Scientist: The target is a DRTGG domain-containing protein from Erysipelotrichaceae: MRADEITGAVHAVTLHTADAGWKEKEYSAAFATDLMSDALAMIQKSPESTVLITGLCNAQVLRTAEMLDVNLVIIVRGKHLSDLDLSIADEMNISLFSTDLTMYETCGILYEKGLHGI

The starting minibinder has 68 residues: QKKRKLSPKKILEEFKLIAKIFVKERGLDPEIQDEMFDVLDKIFKKNDGVESLSRELTRAMREFIRRQ

Predicted structure:
């Protein structure tokens, strides 16, 4: 499932985009968590094709994604990063989006479209 | 994937911050954090290249997380 299909399906707004070609990147799995320790433990296979879905909205999400080589993050419940935290994202190759949907709604829509769990 | 260009010491500090968050969220014994820091410090002392340092710190972190 392409990044632009994923973000479109959950009506996400852009917070930050990776380099050119981010729209056409393919994703095969998603993982949803509010604990970065679970992201670190569970995202092991193909992190470059795994979408991180989280209700956290802070710089630690960005640092965790960077270490894991996760390049698409969806923040739920309409949260936005501060300008300071977004400046950190400028130094990374990560696409970061926000949806007004809850985590369960976001997961449900994406799962129905065939983007399953890790 | 594009990575931030940080000094070797700043790279080590970033990994230690991630280790702190992991230990805190999991409610692990503070001694486990000290063990993780000791492993990271040893890798830092053995590596003089930024790319090799980042690769070896990532490998060690993933292994330590997996064992918890």
């Amino acid at each position: 499932m392409r990044a632009d299909e994923i973000t479109g399906a959950v009506h996400a707004v852009t917070l930050h985009t990776a380099d050119a070609g981010w729209k056409e990147k393919e994703y095969s799995a998603a993982f949803a968590t509010d604990l970065m320790s679970d992201a670190l433990a569970m995202i092991q296979k193909s992190p470059e094709s795994t979408v991180l879905i989280t209700g956290l909205c802070n710089a630690q999400v960005l640092r965790t994604a960077e270490m894991l080589d996760v390049n698409l993050v969806i923040i739920v419940r309409g949260k936005h990063l501060s300008d300071l935290d977004l400046s950190i994202a400028d130094e990374m190759n990560i696409s970061l989006f926000s949806t007004d949907l809850t985590m369960y709604e976001t997961c449900g829509i994406l799962y129905e479209k065939g983007l399953h769990g890790i | 994937q594009k990575k931030r260009k940080l000094s070797p010491k700043k790279i080590l500090e970033e990994f230690k911050l991630i280790a702190k968050i992991f230990v805190k969220e999991r409610g692990l014994d503070p001694e486990i954090q000290d063990e993780m820091f000791d492993v990271l410090d040893k890798i830092f002392k053995k590596n003089d290249g930024v790319e090799s340092l980042s690769r070896e710190l990532t490998r060690a972190m993933r292994e330590f997380i997996r064992r918890q």

What is the site like?

Colleague: It is largely helical, with a nonpolar patch around target Met36, Leu40 and Met67, bordered by Asp38, Arg63, Glu66 and Asp69. The binder meets it with helices 1 and 3 and its N-terminal loop. All structures and binding effects here are computed, not observed.

Scientist: What happens with binder Gln1 to Tyr, Phe15 to Tyr and Glu25 to Gln?

Colleague: The variant is predicted to diminish binding sharply, leaving no reliable pose. Gln1 had no steady contact, Phe15 touched target Met67, and Glu25 hydrogen-bonded to target Ser37 and the Met36–Ser37 backbone. Neutral glutamine may accept those bonds less well, but no mutation is isolated.

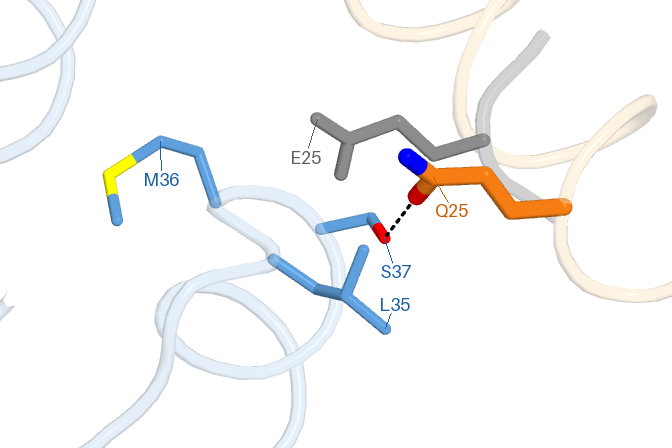
Glu25 to Gln near target Leu35, Met36 and Ser37, with the old side chain gray, the new orange and target residues blue. Throughout, dashed lines are the polar contacts of just the one model drawn; the text goes by what most predictions agree on, which may be fewer bonds.

Scientist: And Arg4 to Asn, Ile18 to Phe and Ile21 to Thr?

Colleague: They are computed to be very unfavorable, and the binder's placement becomes uncertain. Loop residue Arg4 formed a salt bridge with target Glu66. On helix 1, Ile18 lay against target Leu40 and Met67, and Ile21 against Gln60.

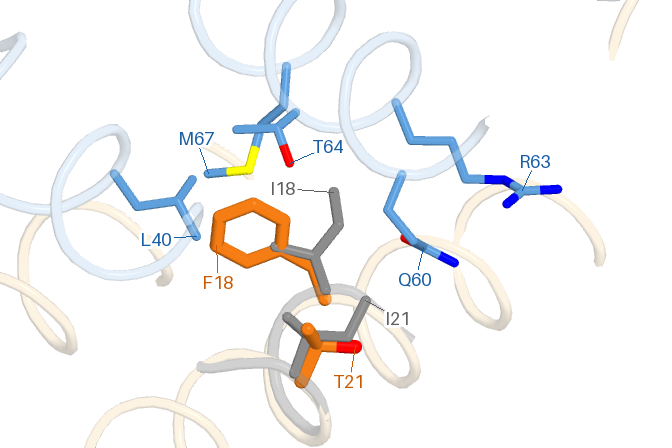
Ile18 to Phe and Ile21 to Thr, overlaid on the earlier pose near target Leu40, Gln60 and Met67.

Scientist: Arg4 to Asn alone?

Colleague: That suffices for a steep predicted drop in binding, again without a dependable pose. Short, neutral asparagine cannot form the salt bridge and probably cannot cover target Glu91 and Met92 as arginine did.

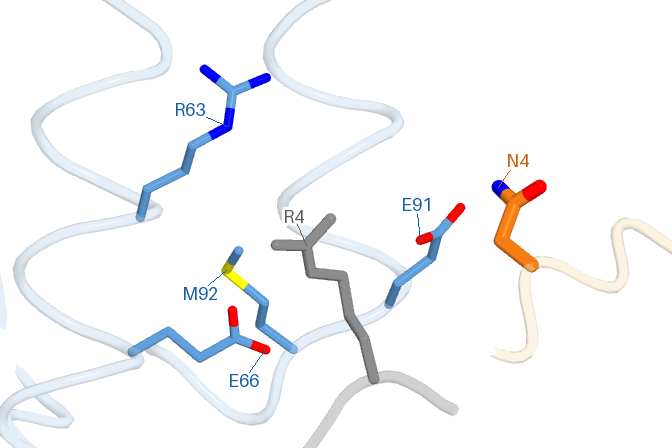
Arg4 to Asn, overlaid on the earlier pose near target Glu66, Glu91 and Met92.

Scientist: How about Arg4 to Lys, Ile21 to Val and Glu25 to Leu?

Colleague: The set is computed to be highly unfavorable, with no trustworthy pose. Lysine keeps the charge, but valine offers target Gln60 less surface, and leucine's side chain cannot hydrogen-bond to target Ser37. Any of the three could be responsible.

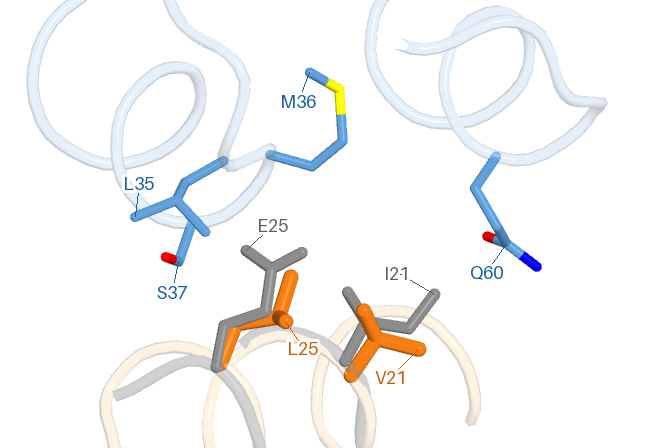
Glu25 to Leu and Ile21 to Val, overlaid on the earlier pose near target Met36, Ser37 and Gln60.

Scientist: Met61 to Asn, on helix 3?

Colleague: It is predicted to diminish binding greatly, and no clear pose emerges. Met61 rested against target Met67, a nonpolar contact that a short, polar amide probably cannot replace.

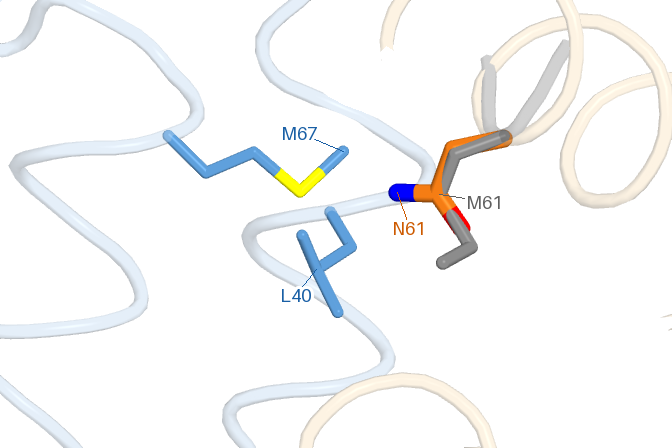
Met61 to Asn, overlaid on the earlier pose near target Leu40 and Met67.

Scientist: Phe22 to Arg, on helix 1?

Colleague: This is computed to be strongly unfavorable, leaving the pose unresolved. The ring sat against target Ser37 and Leu40, where burying a charge is likely costly.

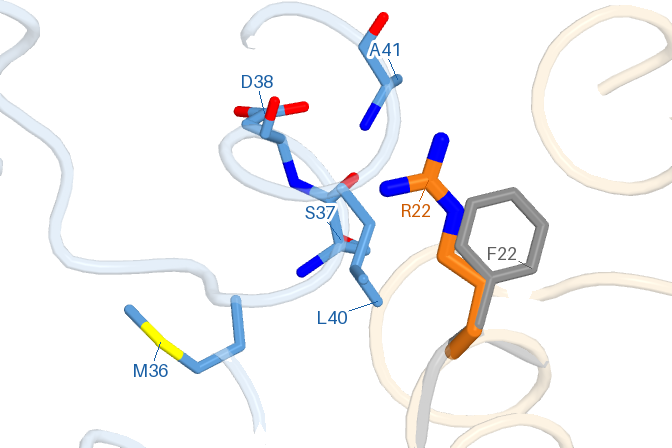
Phe22 to Arg, overlaid on the earlier pose near target Ser37 and Leu40.

Scientist: What about Ile11 to Arg, Phe22 to Tyr and Asp29 to Ser?

Colleague: Together they are predicted to boost binding, giving the best design so far. Arg11 adds a salt bridge to target Glu66 where isoleucine had no steady contact. Tyr22 keeps the ring's contacts, adds target Met36 and Met67, and hydrogen-bonds to Thr64. Position 29 stays off the interface. Arg11 and Tyr22 may both contribute.

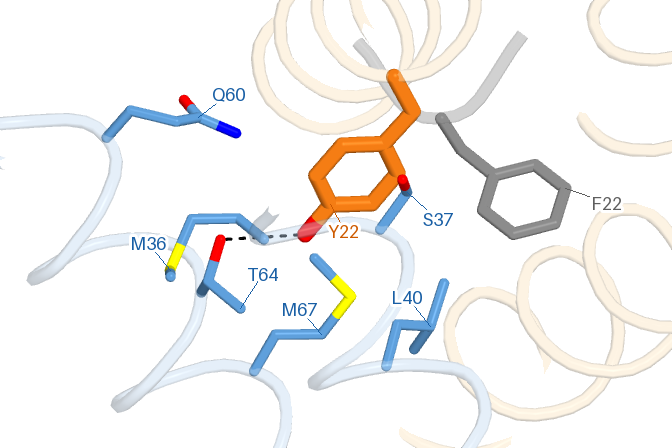
Phe22 to Tyr among target Met36, Ser37, Leu40, Thr64 and Met67.

Scientist: On that design, Ile21 to Phe?

Colleague: The mutation is computed to be favorable and carries forward. Isoleucine touched only target Gln60, while phenylalanine also reaches Met36 and Leu56, presumably burying more nonpolar surface.

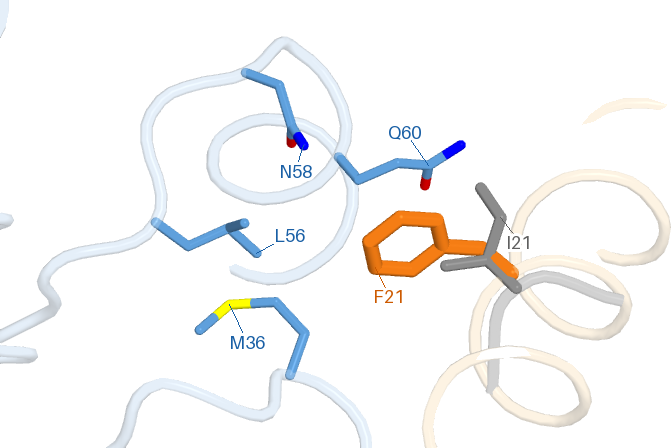
Ile21 to Phe near target Met36, Leu56 and Gln60.

Scientist: Then Phe15 to Ala, Ile18 to Leu and Ser54 to Lys?

Colleague: This variant is predicted to boost binding and becomes the best design so far. Ala15 gives up target Met67, but Leu18 adds Gln60 to its Arg63 and Met67 contacts. On helix 3, Lys54 reaches the target where serine did not, touching Met67, hydrogen-bonding to Glu66's backbone and pairing with Asp69. The gains seem to outweigh the lost ring.

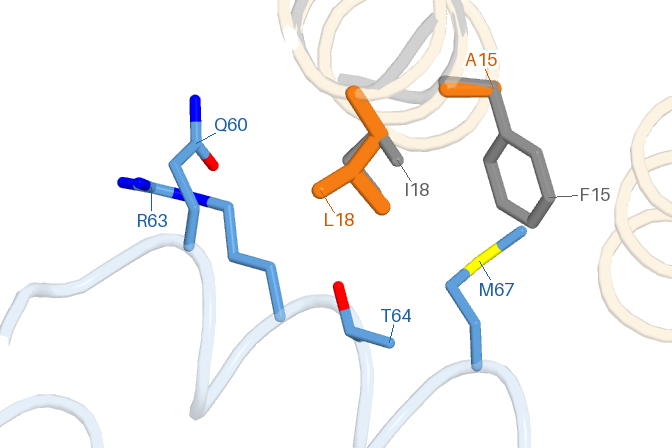
Ile18 to Leu and Phe15 to Ala near target Gln60, Arg63 and Met67.

Scientist: Lys5 to Arg, Lys20 to Ala and Thr58 to Val?

Colleague: They are computed to be about neutral and are not kept. Positions 5 and 20 have no steady target contact before or after. Val58 still touches target Met67 but loses threonine's hydrogen bond to its backbone.

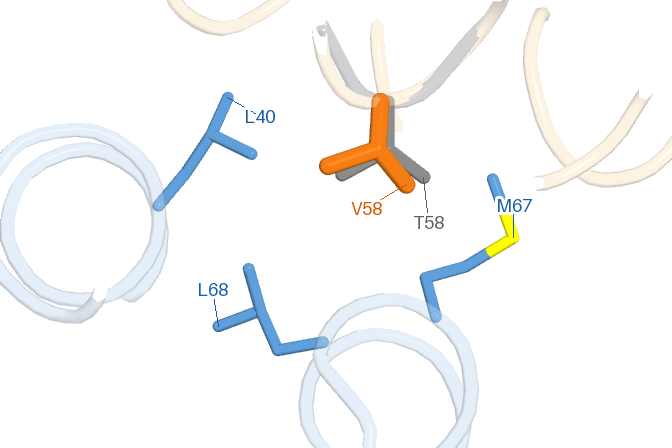
Thr58 to Val near target Leu40, Met67 and Leu68.

Scientist: Asp34 to Gln and Phe37 to Asn on helix 2, with Gly49 to Ser in a loop?

Colleague: The combination is predicted to diminish binding severely. None of these positions steadily touches the target in either form, so direct contacts don't explain it. Losing binder Phe37 might disturb the fold.

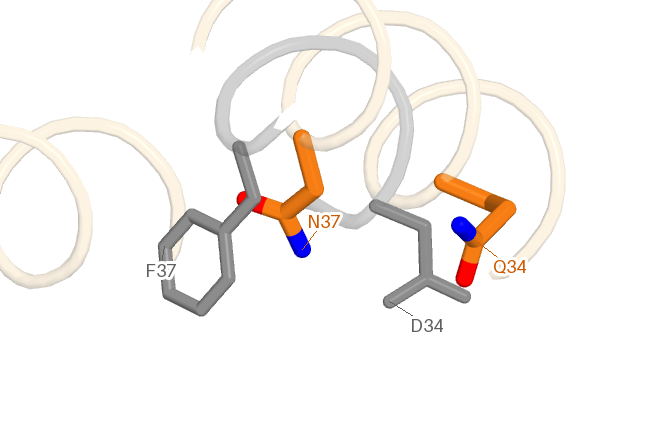
Asp34 to Gln and Phe37 to Asn, with the old binder overlaid on the new pose and no target residue close enough to draw.

Scientist: Leu18 to Trp, Phe21 to Met and Tyr22 to Leu?

Colleague: These are computed to be very unfavorable. Trp18 gains target Leu40 and a hydrogen bond to Thr64 but leaves Gln60 and Arg63. Met21 loses target Leu56, and Leu22 loses Leu40 and Thr64. The new shapes apparently fit the patch less well.

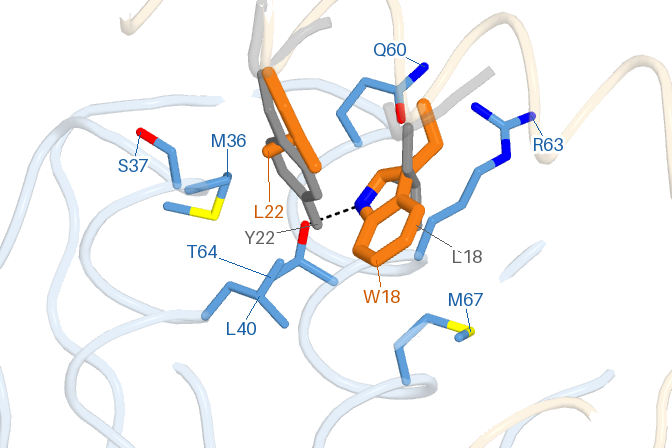
Leu18 to Trp and Tyr22 to Leu near target Leu40, Arg63, Thr64 and Met67.

Scientist: Arg26 to Gln, on helix 1?

Colleague: That is predicted to diminish binding substantially. Glutamine still hydrogen-bonds to target Ser37 but loses the packing there and the salt bridge to Asp38, suggesting that charge and reach matter.

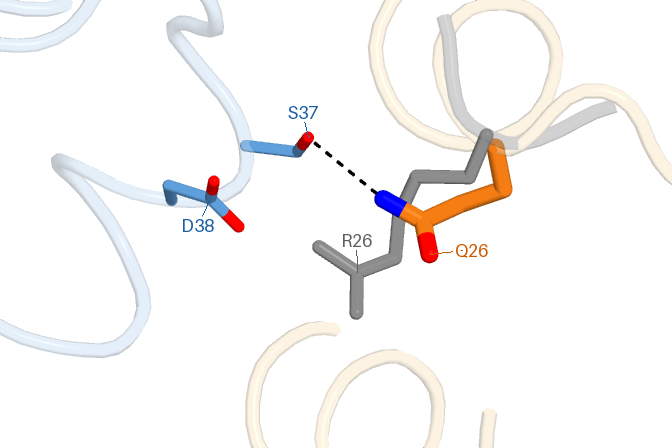
Arg26 to Gln beside target Ser37 and Asp38.

Scientist: Glu14 to Tyr, Leu17 to Tyr and Leu57 to Ala?

Colleague: Predicted binding is essentially unchanged, so the best design so far stands. Tyr14 trades a salt bridge with target Arg63 for packing against Arg63, Ile88 and Met92 and a hydrogen bond to Glu91. Tyr17 touches Arg63 as leucine did, and position 57 has no steady contact. Gains and losses may cancel.

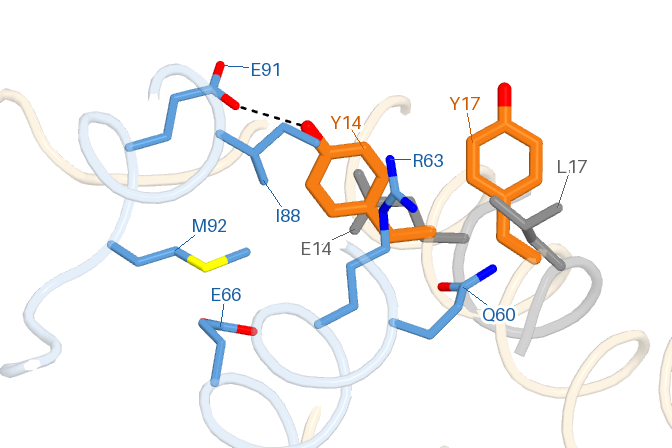
Glu14 to Tyr and Leu17 to Tyr near target Arg63, Ile88, Glu91 and Met92.

Scientist: Thr58 to Val by itself?

Colleague: It is computed to be roughly neutral and is not retained. Similarly shaped valine keeps the packing on target Met67, so the lost hydrogen bond seems dispensable.

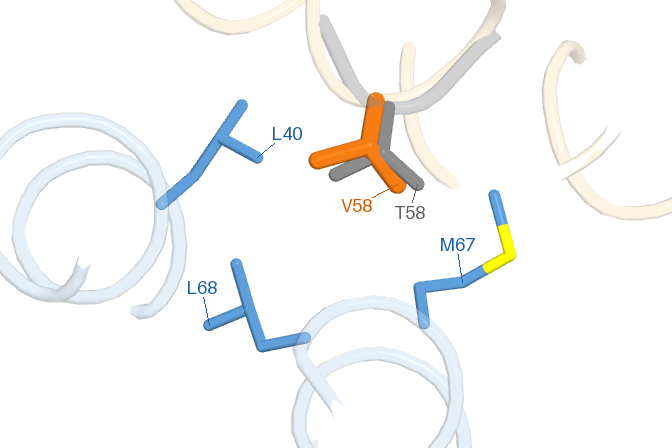
Thr58 to Val beside target Met67 and Leu68.

Scientist: Lys2 to Arg, Leu18 to Lys and Arg66 to Glu?

Colleague: The variant is predicted to diminish binding drastically, with no credible pose. Lys2 contacted target Asp19 and Asp90, and binder Arg66 hydrogen-bonded to target Gln44 and Ala41's backbone. Lys18 would put a positive charge beside target Arg63 and Met67, a plausible but unisolated cause.

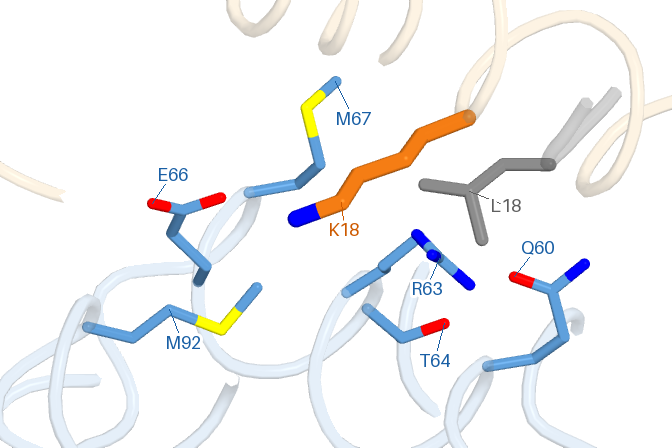
Leu18 to Lys, overlaid on the earlier pose near target Gln60, Arg63 and Met67.

Scientist: Which design is best overall?

Colleague: The one carrying Arg11, Ala15, Leu18, Phe21, Tyr22, Ser29 and Lys54, predicted to bind far better than the start: QKKRKLSPKKRLEEAKLLAKFYVKERGLSPEIQDEMFDVLDKIFKKNDGVESLKRELTRAMREFIRRQ

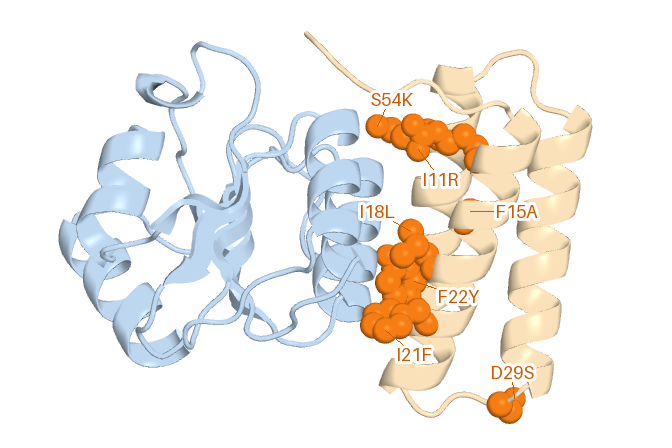
The final complex, with the target pale blue, the binder pale orange and side chains that differ from the start as orange spheres.

Scientist: What does this target want from a binder?

Colleague: The predictions favor a nonpolar center, with binder Leu18, Phe21, Tyr22 and Met61 covering target Met36, Leu40, Leu56 and Met67, and the tyrosine hydrogen-bonding to Thr64. Around it they favor long, positive side chains: Arg4 and Arg11 for target Glu66, Arg26 for Asp38, and Lys54 for Asp69. Binder Glu25 caps the backbone at target Met36 and Ser37, and position 58 accepts threonine or valine.

Single mutations argue against short or neutral replacements for binder Arg4 and Arg26, arginine at 22, and asparagine at 61. Combined mutations suggest, less firmly, avoiding bulk or charge at 18, losing Glu25, and disturbing binder positions 34, 37 and 49 away from the interface.